Engineer: Which surface does the binder cover? The target is a SWIM-type domain-containing protein from fabids, possibly just one domain of it, and the binder is a 79-residue minibinder.

Target sequence: MLIKVTNRQNEVRMSASILVAEAVWKDIESTCSVSNDQLSILLFLFGKNFERATRIVDQRGVKRISGEPSGRFIFQVVGESRRKEEYFCFAECYCACYSFFYDIVNRGEQLCCKHQLAARLAASLGTCIEVKVSDEKLALLLSKL

Starting binder: MKKSSLSERLEEMFKNFSISSKYRAILFLFEYIPIGYFSENELKKLKKFFKLSDKEFDELLKEVENSEKYKKFEKEKKQ

Modelled complex:
Amino acid sequence: MLIKVTNRQNEVRMSASILVAEAVWKDIESTCSVSNDQLSILLFLFGKNFERATRIVDQRGVKRISGEPSGRFIFQVVGESRRKEEYFCFAECYCACYSFFYDIVNRGEQLCCKHQLAARLAASLGTCIEVKVSDEKLALLLSKL
Amino acid sequence: MKKSSLSERLEEMFKNFSISSKYRAILFLFEYIPIGYFSENELKKLKKFFKLSDKEFDELLKEVENSEKYKKFEKEKKQ
């Protein structure tokens, strides 16, 4: 039970890395800017995938698709490849992925994919391309996932 | 163009990671969370990522212990 728990909802221990990540994201969001010190910390925590995420954000590759009138949203992120593949990220993934992040960070492996990091970074900076659709259209998009 | 992109800023920091810049970044990290919350393994990863010698890391730890934010956080934790 306790040691066989997945890294999802039953992980109660908070590592310093998770606490730092949350604080950094909140600071970036509050200022709509990112300092070089914050970039250094995020690169330490998230590694190569963070570097890749900065390129996606630089290229304006993150859309926030919001449904009206609910205000629910999903991110659509353009990949780095020449094919320009698009990937969908849910807003709730930030929370779900942090438990998984602990195991990856502690082992030095990838924390999460570059698309999730790009969405979080663009949202925190306020640099998402904002797209509004009907809730009906949003439900259709979600049904394809 | 001269408003550097995020990726250019990361690349420049990586190329010009002077010892003083490393100290500043790590001290800034510890303003978020006191060093005592970091496991020994996390501290080893920090030292390796920033390419600090043992002497440099020991000097950094002394600066952290004297930082105003660290001292304030320790008092709040012990209340």

Analyst: A mostly helical surface with hydrophobic patches and acidic residues. The binder's first helix lies against target Leu39, Thr54 and Asp58, its second against Ala23, Asp37 and Ile41, and its third against Leu43 and Phe44. All structures and binding outcomes here come from modeled complexes, so they are predictions rather than measurements.

Engineer: The starting design is the current lead. True or false: threonine in place of Ser7, with tryptophan in place of Tyr32, is predicted to favor binding.

Analyst: False; it is predicted to disfavor binding. In the first helix, Thr7 keeps serine's hydrogen bonds to target Asp58 and adds one to Thr54. In the second, Tyr32 lies against target Ala23, Val24, Asp27 and Ile41, hydrogen-bonding to Asp27. Trp32 touches Leu19, Val20 and Ala23 instead. The binder shifts and its Phe28 loses target Asp37 and Gln38, perhaps because the larger ring fits poorly.

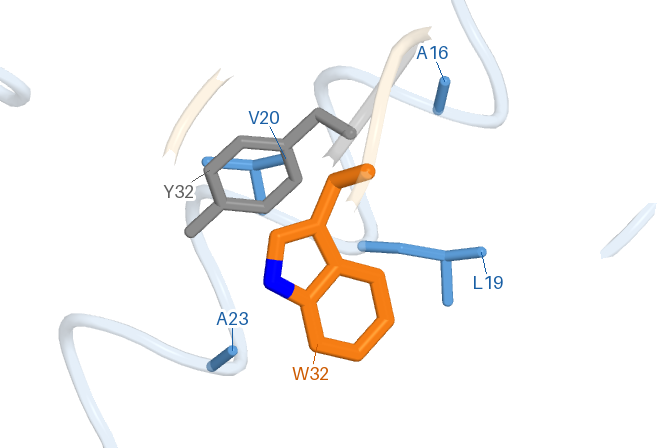
Tryptophan (orange) in place of Tyr32 (gray, from the old binder laid onto the new pose), with target Ala16, Leu19, Val20 and Ala23 in blue. These views use one predicted model apiece and draw its polar contacts as dashes; the text counts only contacts that most of the models share.

Engineer: Tell me whether histidine in place of Met13, with arginine in place of Ala25, leaves predicted binding better or worse than the current lead.

Analyst: Neither; it looks about equal. Met13, in the first helix, rests on target Asn36 and Leu39. Histidine keeps Asn36 and trades Leu39 for a hydrogen bond to Ser40, plausibly an even exchange at this partly polar spot. Position 25, in the second helix, only grazes the target with either side chain.

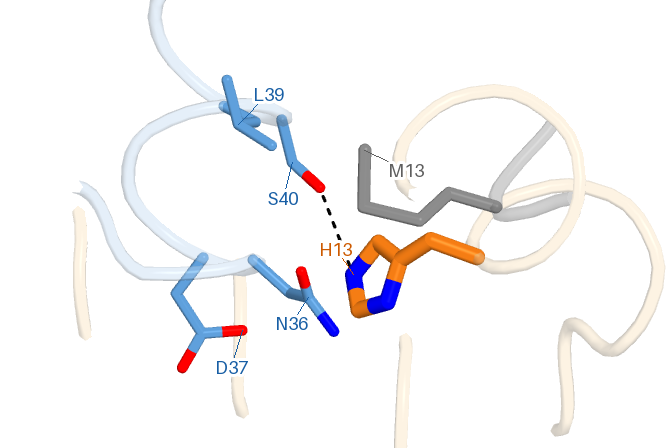
Histidine in place of Met13, with target Asn36, Asp37, Leu39 and Ser40.

Engineer: What's the predicted outcome of tyrosine in place of Met13, with arginine in place of Phe49?

Analyst: A reduction. Tyr13 moves onto target Ser40 and Phe44. Phe49, in the third helix, covers target Leu43 and Phe44, whereas arginine leaves them and hydrogen-bonds to the backbone of target Glu109. That bond may be poor compensation for hydrophobic packing, though either mutation could be responsible.

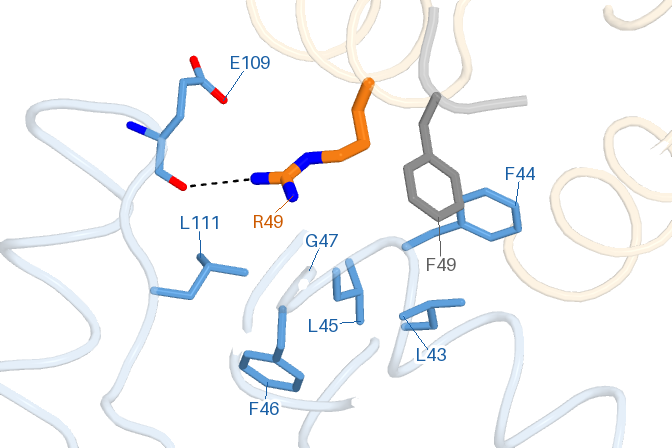
Arginine in place of Phe49, with target residues including Leu43, Phe44 and Glu109.

Engineer: With glutamine in place of Arg24 and lysine in place of Leu29, is the variant predicted to be a stronger binder or a weaker one?

Analyst: A much weaker one, with no reliable bound arrangement. Both sit in the second helix, where Arg24 forms a salt bridge with target Asp37 and Leu29 nestles against target Ile41 and Phe44. Glutamine removes the complementary charge and lysine brings a charge to a greasy patch, so both could hurt.

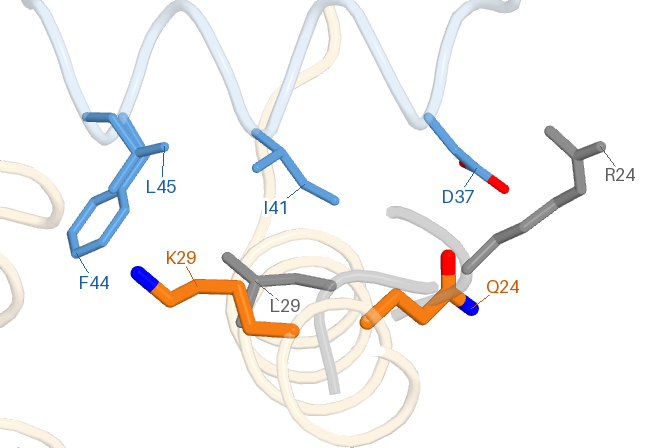
Glutamine in place of Arg24 and lysine in place of Leu29, with target Asp37, Ile41, Phe44 and Leu45.

Engineer: In which direction does asparagine in place of Ser5, with tryptophan in place of Tyr32, push predicted binding?

Analyst: Downward. Ser5, just before the first helix, hydrogen-bonds to target Asp58, which asparagine hardly reaches. Trp32 retains only target Ala23, the binder shifts, and its Glu42 loses a hydrogen bond to target Ser17. Both tryptophan variants move the binder, which suggests the ring is too bulky here, although neither tests it alone.

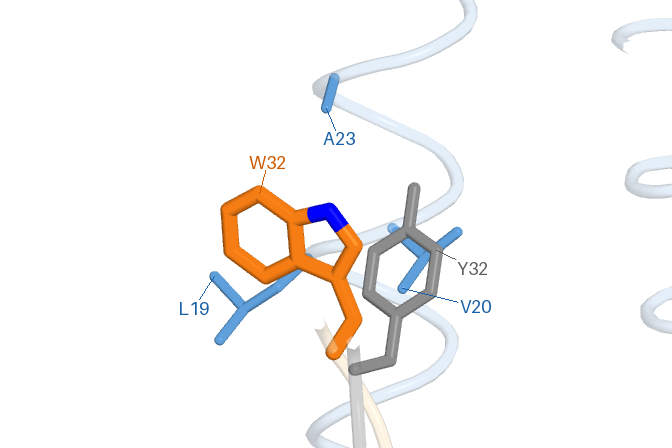
Tryptophan in place of Tyr32, the old binder laid onto the new pose, with target Leu19, Val20 and Ala23.

Engineer: True or false: leucine in place of Phe28, with glycine in place of Leu29, is expected to favor binding.

Analyst: False; it is expected to disfavor binding, and the variant's placement is uncertain. These second-helix neighbors share target Ile41, with Phe28 also covering Asp37 and Gln38, and Leu29 reaching Phe44. Leucine offers less surface than phenylalanine, while glycine has no side chain and tends to loosen helices. The pair probably leaves this patch underfilled.

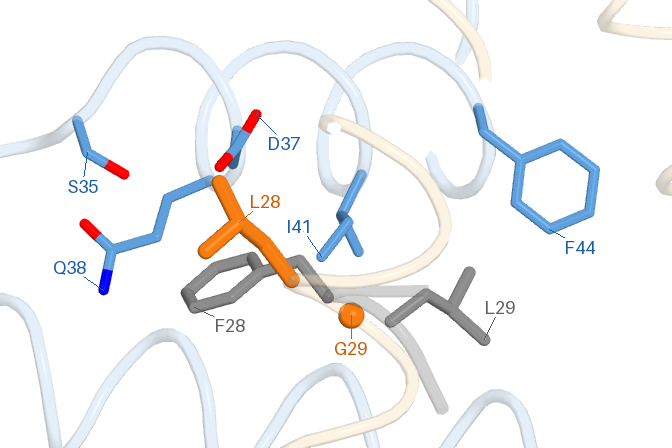
Leucine in place of Phe28 and glycine in place of Leu29, the variant laid onto the earlier pose, with target residues including Asp37, Gln38, Ile41 and Phe44.

Engineer: Does valine in place of Tyr32, with threonine in place of Phe49, leave predicted binding better or worse?

Analyst: Far worse, and no dependable pose emerges. The binder gives up one aromatic ring beside target Ala23 and another over target Leu43 and Phe44. Both replacements are short and branch close to the backbone, which suits helices poorly. Their separate effects can't be told apart.

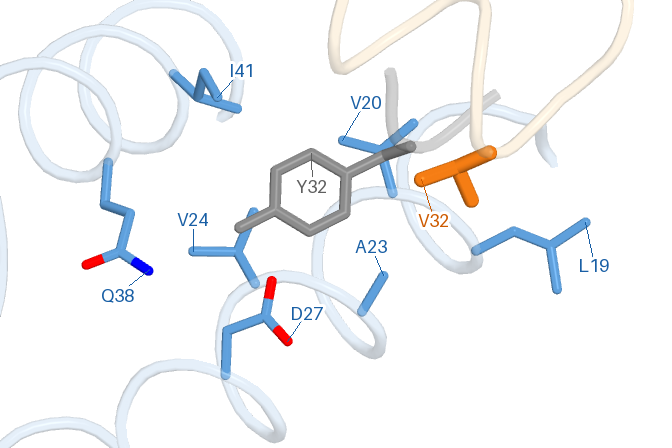
Valine in place of Tyr32, with target residues including Ala23, Val24, Asp27 and Ile41.

Engineer: What's the computed outcome of histidine in place of Leu10, with tyrosine in place of Glu42?

Analyst: A large reduction, with no trustworthy docking. Leu10, in the first helix, fits among target Leu39, Leu43, Phe50 and Thr54, a largely nonpolar site that probably suits a polar ring badly. The other mutation removes the third-helix carboxylate that hydrogen-bonds to target Ser17, which may add to the loss.

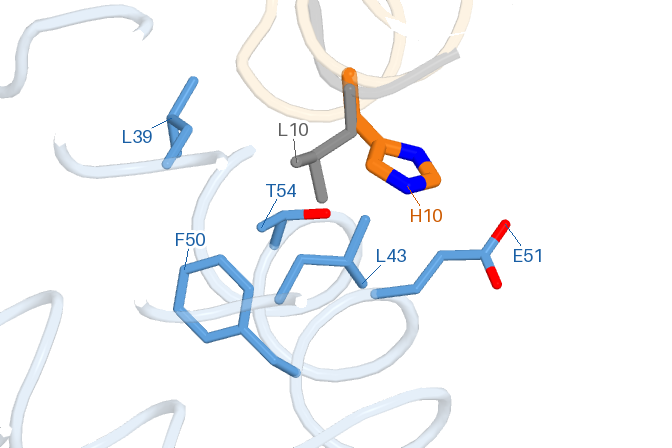
Histidine in place of Leu10, with target Leu39, Leu43, Phe50, Glu51 and Thr54.

Engineer: Which better describes the variant with methionine in place of Leu46 and alanine in place of Phe49: a stronger predicted binder or a weaker one?

Analyst: A far weaker one, whose position on the target is unresolved. In the current lead, both third-helix residues press on target Phe44. Methionine stays hydrophobic but is more flexible, and alanine is probably too small to cover Phe44 and neighboring Leu43.

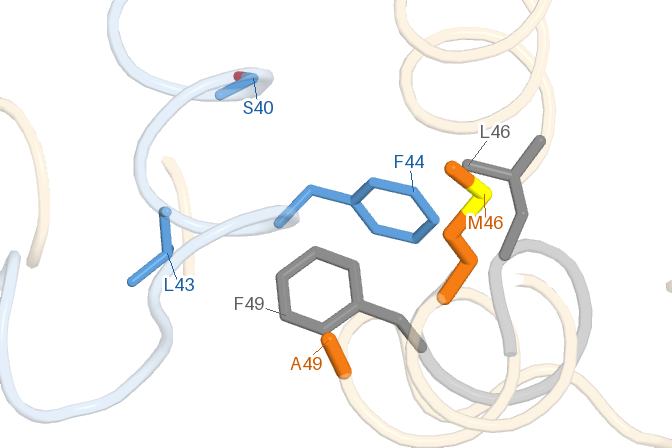
Methionine in place of Leu46 and alanine in place of Phe49, with target Ser40, Leu43 and Phe44.

Engineer: Which way does methionine in place of Leu6, with glutamine in place of Arg9, push expected binding?

Analyst: Downward. Both are in the first helix. Met6 keeps leucine's contacts with target Thr54, Val57 and Leu121 and spreads to others, including Val34 and Leu125. Gln9 still touches target Leu39 but lacks arginine's hydrogen bonds to Asn36 and the Val34 backbone. The wider packing may not repay those bonds, or methionine may simply fit less well.

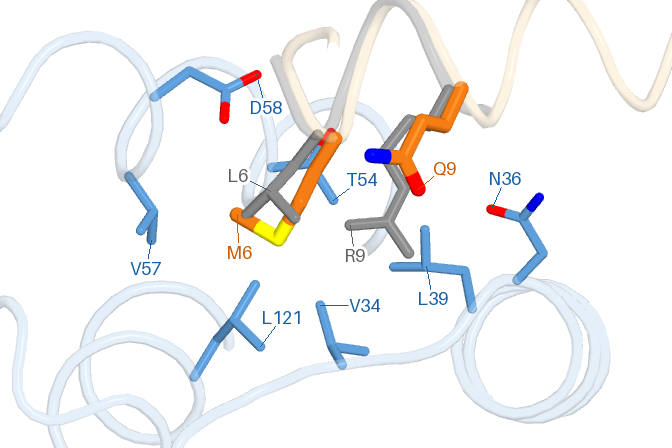
Methionine in place of Leu6 and glutamine in place of Arg9, with target residues including Val34, Asn36, Leu39, Thr54 and Leu121.

Engineer: True or false: tyrosine in place of Leu10, with tyrosine in place of Phe49, would favor binding in the predictions.

Analyst: False; it would strongly disfavor it, leaving no convincing complex. Tyr10 may crowd the site leucine fills between target Leu39 and Phe50. Tyr49 keeps the ring but brings a hydroxyl toward target Leu43 and Phe44, and burying an unpaired hydroxyl is generally costly.

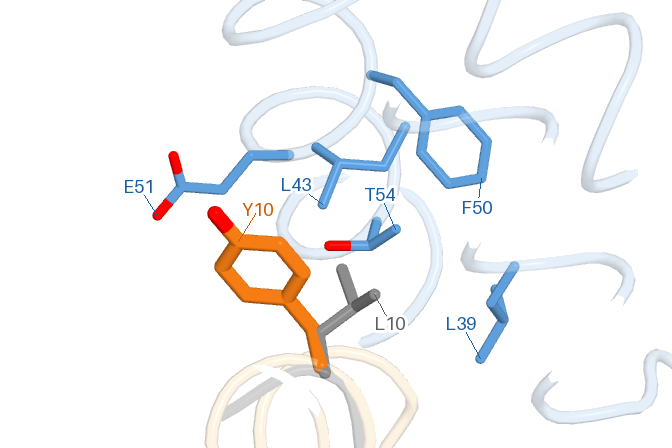
Tyrosine in place of Leu10, with target Leu39, Leu43, Phe50, Glu51 and Thr54.

Engineer: Tell me whether alanine in place of Leu46, with serine in place of Phe49, leaves modeled binding better or worse.

Analyst: Much worse, and the binder finds no clear seat. Shrinking both side chains presumably strips away most of the third helix's hydrophobic cover for target Leu43 and Phe44.

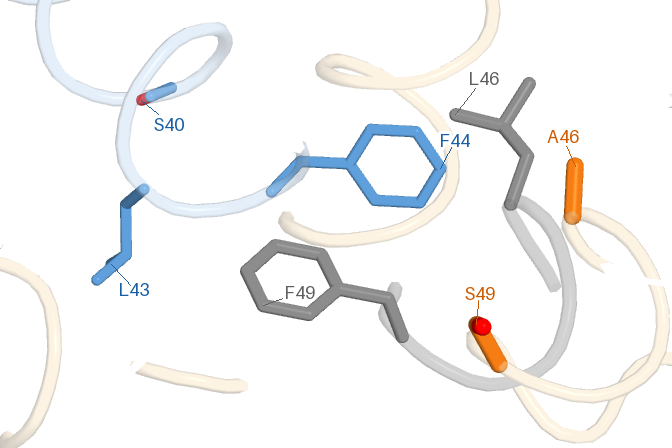
Alanine in place of Leu46 and serine in place of Phe49, with target Ser40, Leu43 and Phe44.

Engineer: What's the expected outcome of arginine in place of Ser5, with leucine in place of Phe49?

Analyst: A large reduction, without a reliable pose. Arginine could in principle pair with target Asp58, but it is much longer than the serine bonding there. Leucine is hydrophobic yet lacks a flat ring to lay against target Phe44. Every variant replacing Phe49 fares worse, which points to its importance, though each carries another mutation.

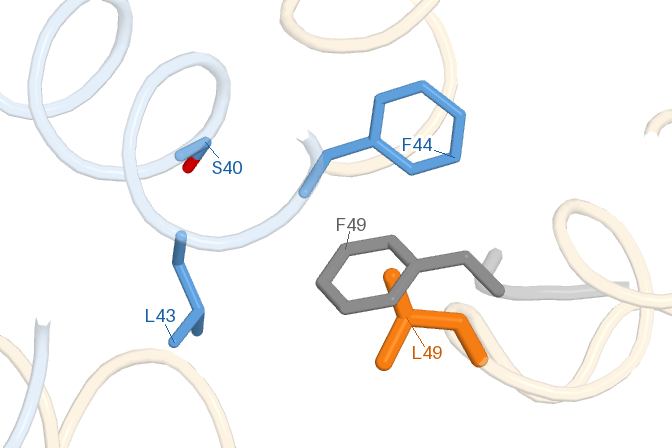
Leucine in place of Phe49, with target Ser40, Leu43 and Phe44.

Engineer: Does arginine in place of the binder's Gly36, with valine in place of Asn66, make a stronger predicted binder or a weaker one?

Analyst: A stronger one, and it becomes the current lead. Position 36 lies in a loop and position 66 in the fourth helix. Neither holds a steady contact with the target before or after, so contacts don't explain the gain. An effect on the binder's own fold is possible.

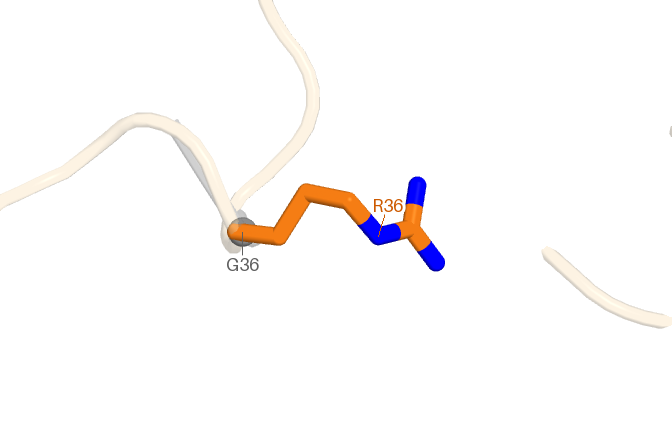
Arginine in place of Gly36, with no target residue close enough to be drawn.

Engineer: From that lead, in which direction does asparagine in place of Met1, with leucine in place of Tyr32, push predicted binding?

Analyst: Upward, so both mutations carry forward. Position 1, at the binder's tip, has no lasting target contact either way. Tyr32 here touches target Ala23, Val24 and Asp27 and hydrogen-bonds to Asp27 and Gln38. Leucine keeps only Ala23, while binder Arg24 gains packing against target Asp37. Tyrosine's hydrogen bonds therefore look dispensable. Leucine, smaller than tryptophan and more helix-friendly than valine, may let the helix settle, but its effect isn't isolated.

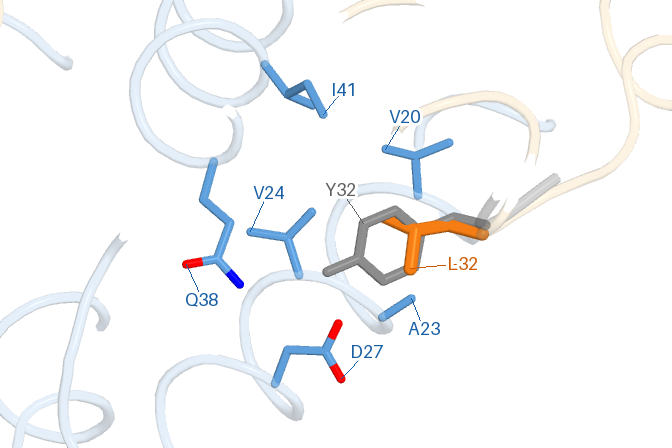
Leucine in place of Tyr32, with target residues including Ala23, Val24, Asp27 and Gln38.

Engineer: True or false: relative to the current lead, valine in place of Ile33, with alanine in place of Lys45, is predicted to favor binding.

Analyst: True, and both are kept. In the loop after the second helix, Val33 preserves isoleucine's contacts with target Leu19 and Val20. In the third helix, Lys45 only brushes target Phe44, whereas alanine sits against it. A small nonpolar group may suit that ring better than a long charged one, though valine could also contribute.

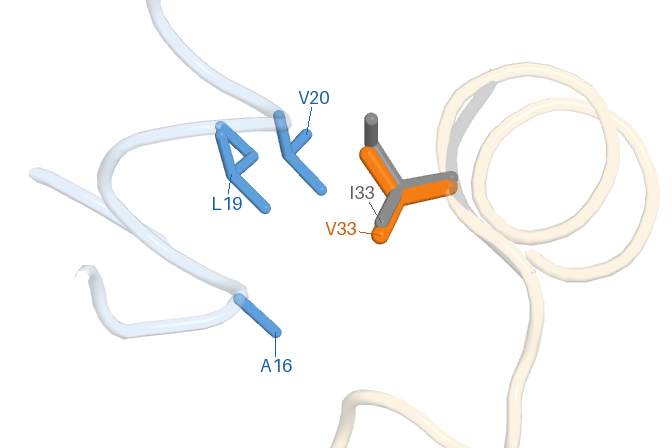
Valine in place of Ile33, with target Ala16, Leu19 and Val20.

Engineer: Which design is best overall?

Analyst: That last variant, which carries Asn1, Leu32, Val33, Arg36, Ala45 and Val66. It is predicted to bind far better than the start, with a confidently modeled interface.

Final binder: NKKSSLSERLEEMFKNFSISSKYRAILFLFELVPIRYFSENELKALKKFFKLSDKEFDELLKEVEVSEKYKKFEKEKKQ

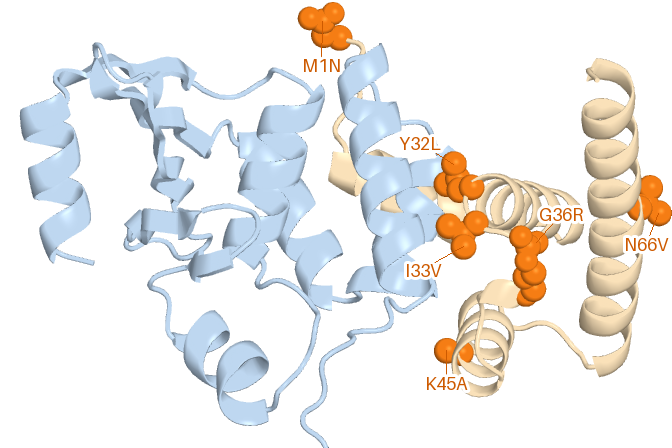
The whole final complex, target pale blue and binder pale orange, with side chains that differ from the start as orange spheres.

Engineer: What does this target want from a binder?

Analyst: The predictions favor well-fitted hydrophobic side chains, bearing in mind that every mutation comes paired. They favor binder Leu6 and Leu10 around target Thr54, and Phe28 and Leu29 over target Ile41. Target Phe44 is best served by binder Phe49 and Leu46, with a small Ala45 alongside. Modest aliphatic residues at binder positions 32 and 33 suit target Ala23, Leu19 and Val20.

Around that packing, they favor keeping binder Ser5 and Ser7 at target Asp58, Arg9 at target Asn36 and Val34, Arg24 at target Asp37, and Glu42 at target Ser17. Binder positions 13 and 25 show some tolerance. The predictions argue against tryptophan at binder position 32, polar rings at 10, lysine or glycine at 29, and replacing Phe49, even with leucine or tyrosine.